# Reading a nanobody interface, mutation by mutation

The starting design is a 122-residue nanobody that the modelling cannot place with confidence on its target, a molybdopterin biosynthesis protein from Mycobacteriaceae (possibly a single domain of it).

Target: MVADGNPVGEALHDAVNAGVDVIITSGGTGISPTDTTPEHTVAVLDYVIPGLADAIRRSGLPKVPTSVLSRGVCGVAGRTLIINLPGSPGGVRDGLGVLADVLDHALEQIAGGDHPR

Starting nanobody: QVQLQESGGGLVQAGGSLRLSCAVSGSTSGILEMDWYRQAPGKQRELVASLEDDGDTEYADSVKGRFTITRDNAKNTVYLQMNSLKPEDTAVYYCHALIGRDDDGDIWIAYWGQGTQVTVSS

Predicted structure:
Amino acid sequence: MVADGNPVGEALHDAVNAGVDVIITSGGTGISPTDTTPEHTVAVLDYVIPGLADAIRRSGLPKVPTSVLSRGVCGVAGRTLIINLPGSPGGVRDGLGVLADVLDHALEQIAGGDHPR
Amino acid sequence: QVQLQESGGGLVQAGGSLRLSCAVSGSTSGILEMDWYRQAPGKQRELVASLEDDGDTEYADSVKGRFTITRDNAKNTVYLQMNSLKPEDTAVYYCHALIGRDDDGDIWIAYWGQGTQVTVSS
Repeated sequence: MVADGNPVGEALHDAVNAGVDVIITSGGTGISPTDTTPEHTVAVLDYVIPGLADAIRRSGLPKVPTSVLSRGVCGVAGRTLIINLPGSPGGVRDGLGVLADVLDHALEQIAGGDHPR
Repeated sequence: QVQLQESGGGLVQAGGSLRLSCAVSGSTSGILEMDWYRQAPGKQRELVASLEDDGDTEYADSVKGRFTITRDNAKNTVYLQMNSLKPEDTAVYYCHALIGRDDDGDIWIAYWGQGTQVTVSS
């Protein structure tokens, strides 16, 4: 029997099936045994974007040296971009700053918006 | 069921002004960011203005000084005041928001409105 009841995994699955453009999670990305958001995220992804996840964790440096312990992932599921952010308000703000620089382009590419000729 | 509804579009002469509204309805645990995008015929959708929950704003270079994004937290509504309109501003304008969908504040989902047409005649 598989234990079920992880609200993050259920929310991710439901939102991807609904076809939303972006899902952002915060928290659950550390190395604690209860930090399982990356695993639930990978389970729904078609593919990962490692560079974006790296940029997000690096955005906490040097002020938060432990940010390199983040296991957060970023990736694509169908038409949905999924972004794991750290749980702290500062980490969320820093990660949104990184995302803002690339979000429009990423959404365009996921929707199949290669230049038209 | 979260919905974003734009209003306030229409036909206006160059040099005129319009105020767009985007109301968020439905159950929400919060709003992390609200944005306006636009899409002109034959072009890709572009960011026009962005407002984060901490009050930070950003604007496309083409609208800086002419457009202002503001938010009424009591009504869960964002506004785009558009002044000194030019024919180049003609587009469908879309509201976009990152909306909280869980009580713990761990999950934010992006929603789009249906769009409102803005047409600026010369």

Every structure and binding verdict here is a computed prediction, with nothing measured. Residues are numbered sequentially along each chain, without an antibody numbering scheme. Mutations are always in the binder, and each candidate is built from and compared with the parent, the best design so far.

## 1. L32→Q and W108→D

L32 in CDR1 and W108 in CDR3 have no reliable contacts yet. Does making both polar leave binding better or worse?

Worse, the prediction says, so the parent stays. This candidate also lacks a dependable pose, and contacts cannot explain the decline.

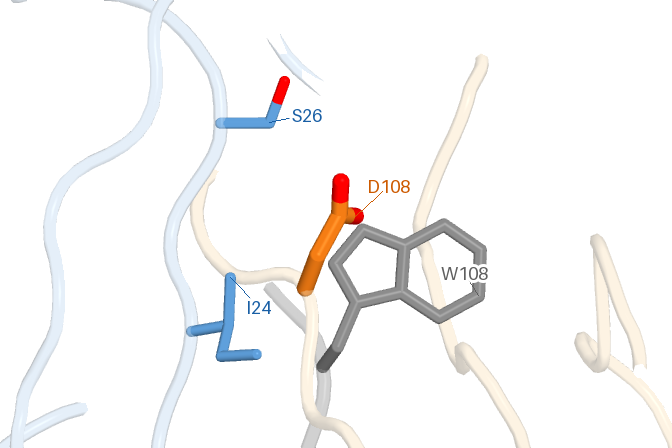
W108→D with target I24 and S26; close-ups show the old side chain in gray, the new in orange and target residues in blue. Throughout, dashed lines are the polar contacts of just the one model drawn; only those that persist from model to model count as bonds in the text.

## 2. D104→V and D106→G

Neither CDR3 aspartate has a known partner. Is replacing them affinity-enhancing, affinity-reducing or neutral?

Strongly enhancing, as modelled, and this becomes the parent. A definite pose appears: V104 rests against target helix residues P7 and V8, and G106 forms a backbone hydrogen bond with target strand residue S26. Shedding the charges probably eases the loop's approach to a largely nonpolar surface, though the credit cannot be divided.

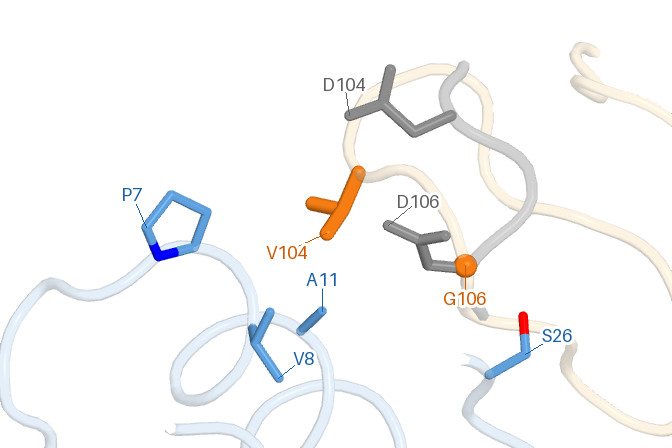
D106→G and D104→V with target P7, V8, A11 and S26.

## 3. E52→L and I107→H

E52 in CDR2 grazes target R93 and L96, while I107 in CDR3 leans on target V8. Would you estimate that these mutations strengthen, weaken or preserve binding?

They greatly weaken it, by this estimate, and are dropped. The pose becomes uncertain. A polar histidine may be a poor substitute for isoleucine beside the target's valine.

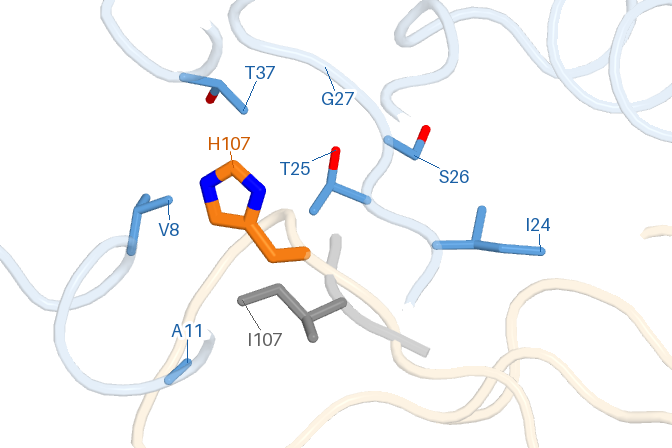
I107→H with target V8, A11 and the I24–G27 stretch.

## 4. G106→I and A110→R

In CDR3, G106 bonds to the backbone of target S26, and A110 both touches target V22 and bonds to its backbone. Should you expect larger side chains to boost binding?

No, expect little change; the parent stays. Both backbone bonds survive. I106 adds contact with target V8 and S26, while R110 reaches target L103 and forms a salt bridge with target D21. Losses elsewhere, including binder W112's hydrogen bond to that same D21, may cancel the gains.

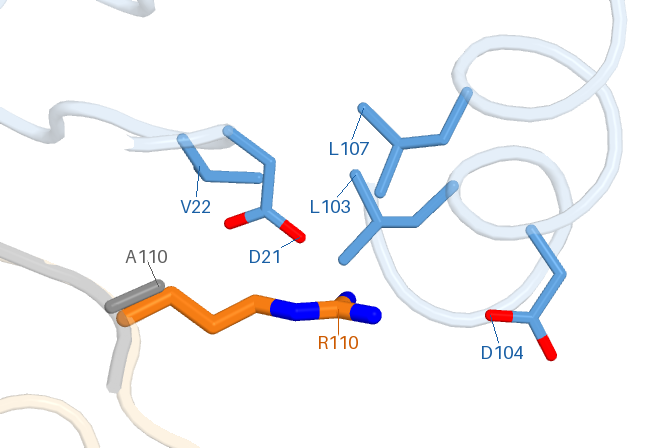
A110→R with target D21, V22 and L103.

## 5. L98→T and G106→D

L98 in CDR3 lies against target I24, and G106 pairs with target S26. Is binding better or worse with threonine and aspartate?

Far worse in the prediction, with no trustworthy pose, so neither is kept. Threonine offers less nonpolar surface, and aspartate returns a charge to the strand's edge; either could contribute.

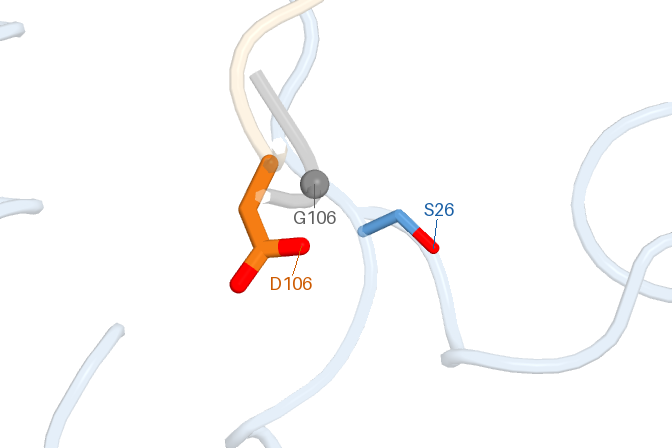
G106→D with target S26.

## 6. W108→F and I109→L

In CDR3, W108 covers target I24 and S26 and bonds to the I24 backbone, while I109 meets target V20 and I23. Do these conservative swaps enhance affinity, reduce it or leave it alone?

They sharply reduce predicted affinity and are discarded. The binder no longer settles into place. Both replacements are hydrophobic, which suggests that shape matters too.

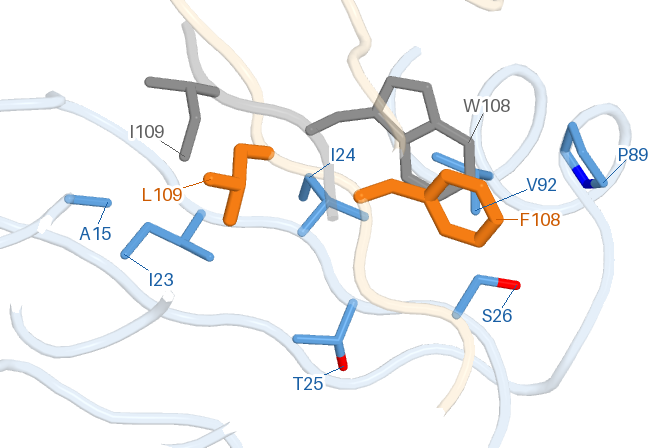
W108→F and I109→L with target A15, I23, I24 and S26.

## 7. D54→Q and R101→V

D54 in CDR2 forms a salt bridge with target R93, and R101 in CDR3 touches target A11. What is your estimate: stronger, weaker or unchanged binding?

Weaker, by the computed estimate, so the parent stands. Q54 finds no lasting partner, V101 only brushes target A11, and the pose shifts. The lost charge pair may contribute, but the movement also rearranges other contacts.

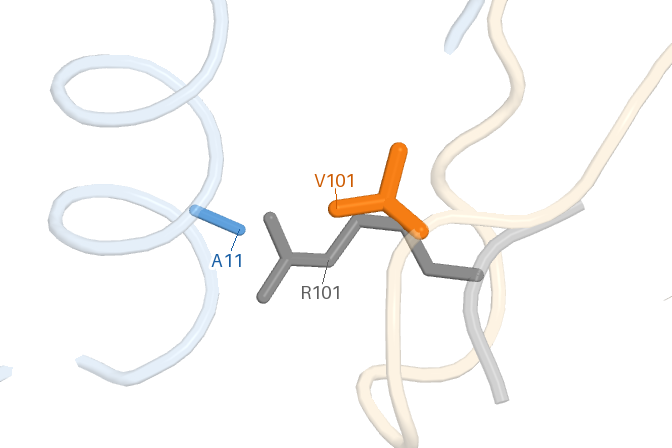
R101→V with target A11.

## 8. D56→G and G106→D

D56 in CDR2 has no persistent target contact, whereas G106 bonds to target S26. Is a boost likely from exchanging their residue types?

No, a decline is predicted, and the candidate is set aside. G56 skims target R93, and D106 keeps the backbone bond, but binder I109 loses target I23. Aspartate at 106 again looks suspect, although the contacts do not show why.

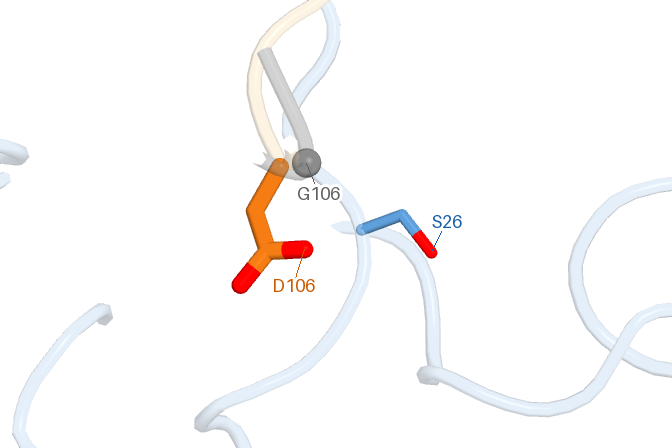
G106→D with target S26.

## 9. G106→D and W108→L

G106 and W108 hold the target strand at S26 and I24. Do these mutations leave binding better or worse?

Much worse, as computed, and the parent remains. No reliable pose emerges. Leucine probably cannot replace tryptophan's broad face, and the added charge may compound the loss.

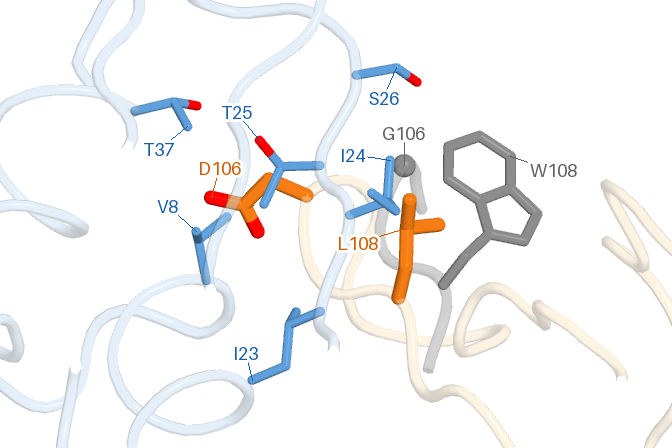
W108→L and G106→D, laid onto the parent's pose, with target V8 and I23–S26.

## 10. E52→L and L98→Y

E52 has only glancing contact with target R93 and L96, and L98 touches target I24. How would you classify this pair's effect on affinity?

Enhancing, in the model, and both mutations carry forward. Y98 spans target V22, I24 and L96, linking strand and helix, while L52 lies along target R93. Framework residue R45 of the binder gains a salt bridge with target D104. The larger ring plausibly fills a hydrophobic patch better. L52's presence here also points toward histidine as the trouble in candidate 3.

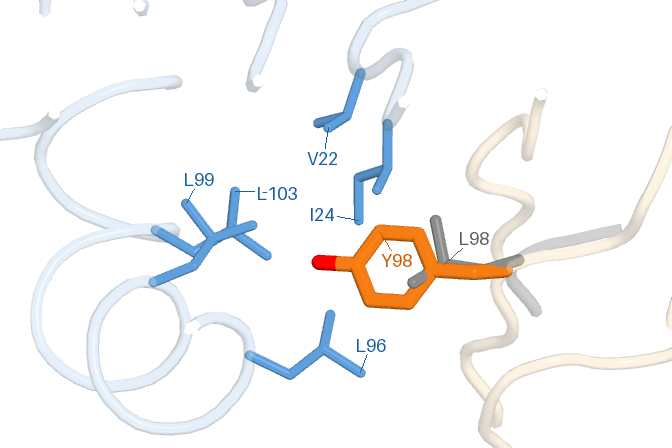
L98→Y with target V22, I24, L96, L99 and L103.

## 11. Y98→R and I109→V

Y98 covers target V22, I24 and L96, and I109 contacts target V20 and I23. Do you estimate that binding strengthens, weakens or holds?

It weakens greatly, by this estimate, so neither mutation stays. The pose shifts, R98 merely grazes target V92 and L96, and binder L32 loses both those residues. V109 still finds target V22 and I23. A charged arginine seems ill suited to the nonpolar patch.

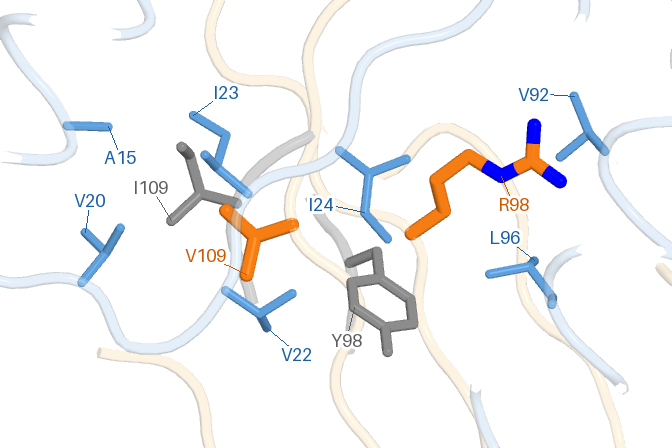
Y98→R and I109→V with target V20, V22, I23, I24, V92 and L96.

## 12. L32→S and I109→A

L32 sits against target V92 and L96, and I109 against target V20 and I23. Should you expect smaller residues to help?

No, expect a steep decline; the parent is retained. S32 makes no consistent contact, and A109 keeps only target V20. Both mutations remove hydrophobic surface, the likely cost.

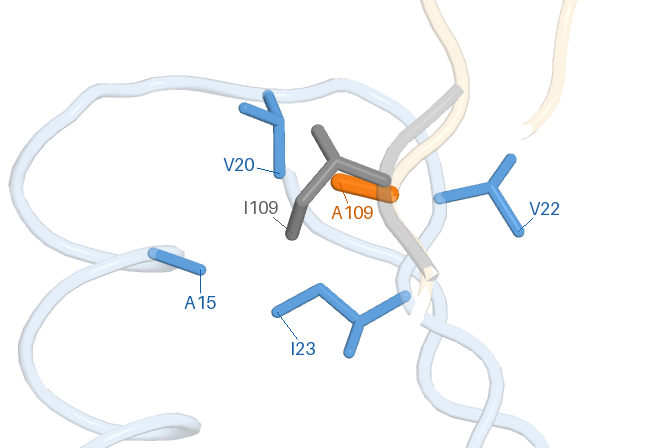
I109→A with target A15, V20, V22 and I23.

## 13. D54→E and G106→S

D54 pairs with the charge of target R93, and G106 with the backbone of target S26. Is binding better or worse afterward?

Neither; predicted binding is about equal, and the parent stays. E54 only skims target R93, S106 preserves the backbone bond, and binder G105 adds a hydrogen bond to target S26. Either the changes offset each other, or neither matters much.

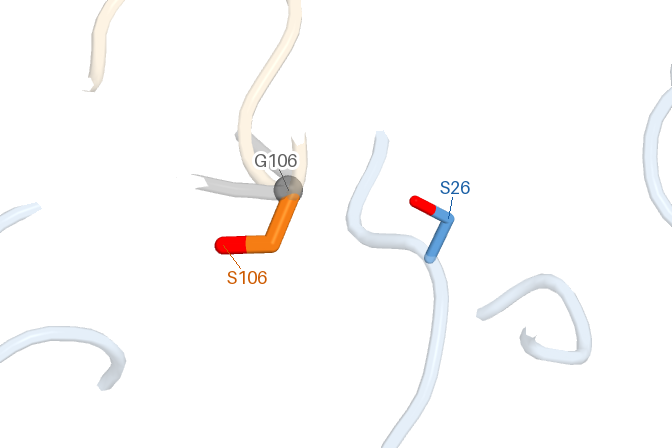
G106→S with target S26.

## 14. R101→D and I109→Y

R101 touches target A11 and hydrogen-bonds to its backbone, while I109 meets target V20 and I23. Is this pair affinity-enhancing, affinity-reducing or neutral?

Enhancing, by prediction, making this the new parent. Y109 keeps both partners and extends to target A15, while D101 hardly reaches target A11. Binder framework residue Q44 gains a hydrogen bond to target E108. Tyrosine's wider coverage is a plausible cause, though it is not tested alone.

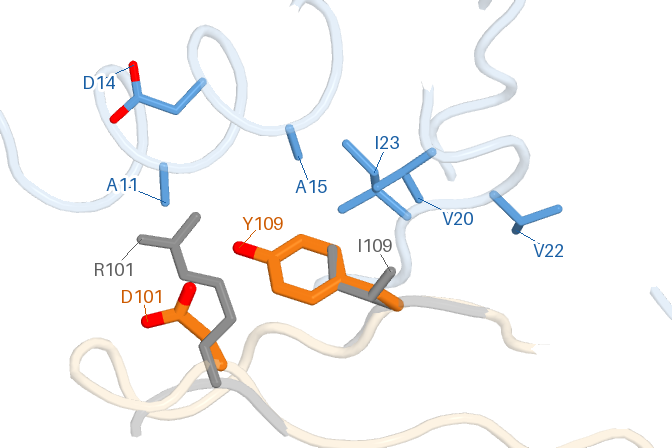
I109→Y and R101→D with target A11, D14, A15, V20 and I23.

## 15. Y98→D and Y109→W

Y98 contacts target V22, I24 and L96; Y109 contacts target A15, V20 and I23. What is your best estimate for replacing both?

Binding weakens greatly, by this estimate, and the parent stands. The pose is no longer dependable. Burying aspartate among nonpolar residues is probably costly, and it obscures whether tryptophan fits at 109.

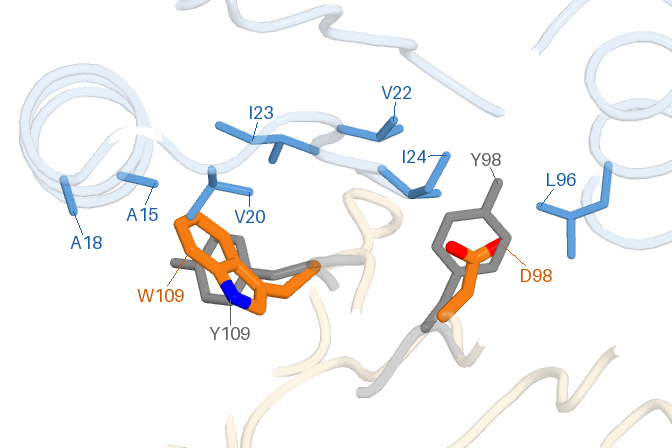
Y109→W and Y98→D, laid onto the parent's pose, with target A15, V20, V22, I23, I24 and L96.

## 16. L32→M and D101→P

L32 rests on target V92 and L96, and D101 brushes target A11. Should these mutations boost binding?

No, a large decline is expected, and both are dropped. M32 keeps its partners and adds target I24, while P101 has no stable contact. The contacts do not explain the drop; proline may distort CDR3.

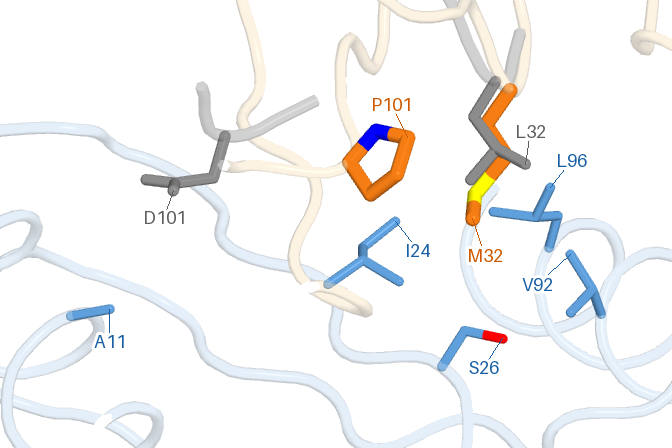
L32→M and D101→P with target A11, I24, V92 and L96.

## 17. V104→F and I107→P

Binder V104 touches target P7, and I107 touches target V8. Do these mutations leave binding better or worse?

Far worse, as modelled, so the parent stays. F104 finds no steady partner, P107 only grazes target I23, I24 and T25, and G106 loses its bond to target S26. Proline's constrained backbone probably disrupts the strand pairing.

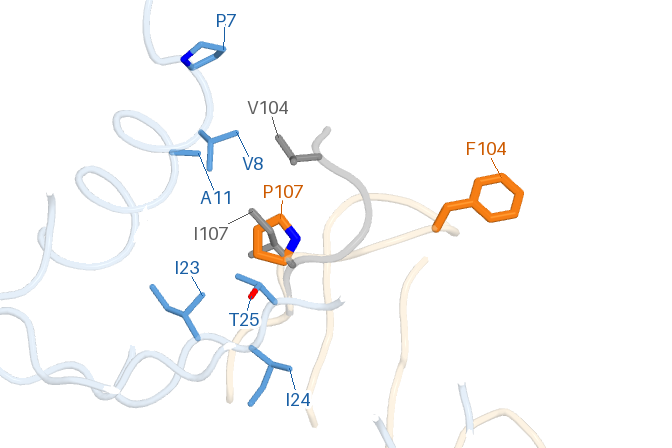
I107→P and V104→F with target P7, V8, I23, I24 and T25.

## 18. Y98→K and I107→Q

Y98 lies across target V22, I24 and L96, with I107 against target V8. In which affinity category does this pair belong?

Strongly reducing, by prediction, and it is not kept. The binder cannot be placed reliably. Both mutations put polar groups where nonpolar side chains meet, which likely explains the loss.

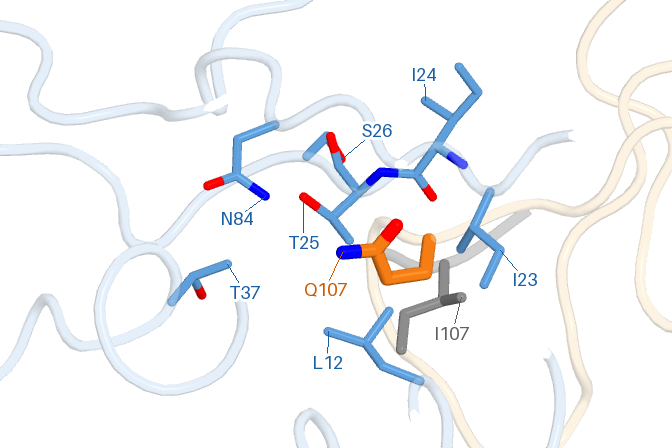
I107→Q, laid onto the parent's pose, with target L12 and I23–S26.

## 19. Y98→L and G106→S

Y98 spans target V22, I24 and L96, and G106 bonds to target S26. Would you estimate stronger, weaker or preserved binding?

Much weaker, by this estimate, leaving the parent in place. S106 keeps the bond, but L98 makes only faint contact with target I24 and L96, and binder L32 loses target V92 and L96. Since serine is tolerated in candidate 13, losing the ring is the likelier cause.

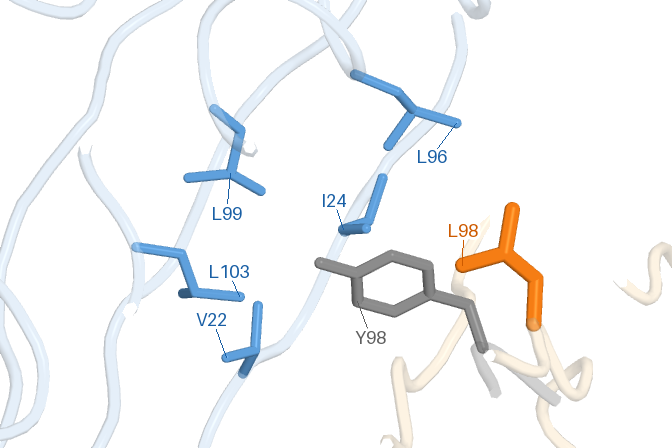
Y98→L with target V22, I24, L96, L99 and L103.

## What this target wants

The best design is candidate 14, with a confident modelled interface and far better predicted binding than the start. It carries E52→L, L98→Y, R101→D, D104→V, D106→G and I109→Y.

Final nanobody: QVQLQESGGGLVQAGGSLRLSCAVSGSTSGILEMDWYRQAPGKQRELVASLLDDGDTEYADSVKGRFTITRDNAKNTVYLQMNSLKPEDTAVYYCHAYIGDDDVGGIWYAYWGQGTQVTVSS

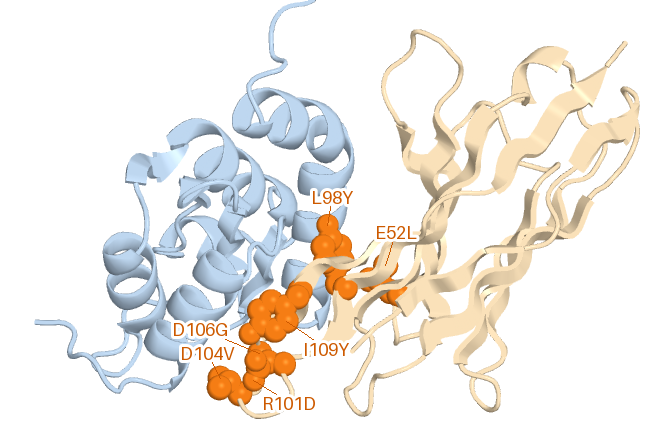
The final complex, target pale blue and binder pale orange, with side chains that differ from the start as orange spheres.

The predictions favor a CDR3 that runs along the target's strand, with binder G106, W108 and A110 bonding to the backbones of target S26, I24 and V22. Around that pairing they favor hydrophobic side chains: binder V104 and I107 against target P7 and V8, tryptophan at 108, and tyrosine at 109 over target A15, V20 and I23. Binder Y98 covers target V22, I24 and L96, with binder L32 alongside on target V92 and L96.

Polar contacts complete the interface. Binder D54 and D56 form salt bridges with target R93, which binder L52 also touches, while binder Q44, R45 and W112 meet target E108, D104 and D21 respectively.

The predictions disfavor charged or smaller residues at binder position 98, polar residues at 107, smaller ones at 32, 108 and 109, and proline at 101 or 107. Position 106 can accept serine or isoleucine, but aspartate there accompanies poorer predicted binding. Because every candidate changes two residues, these position-by-position preferences remain inferences.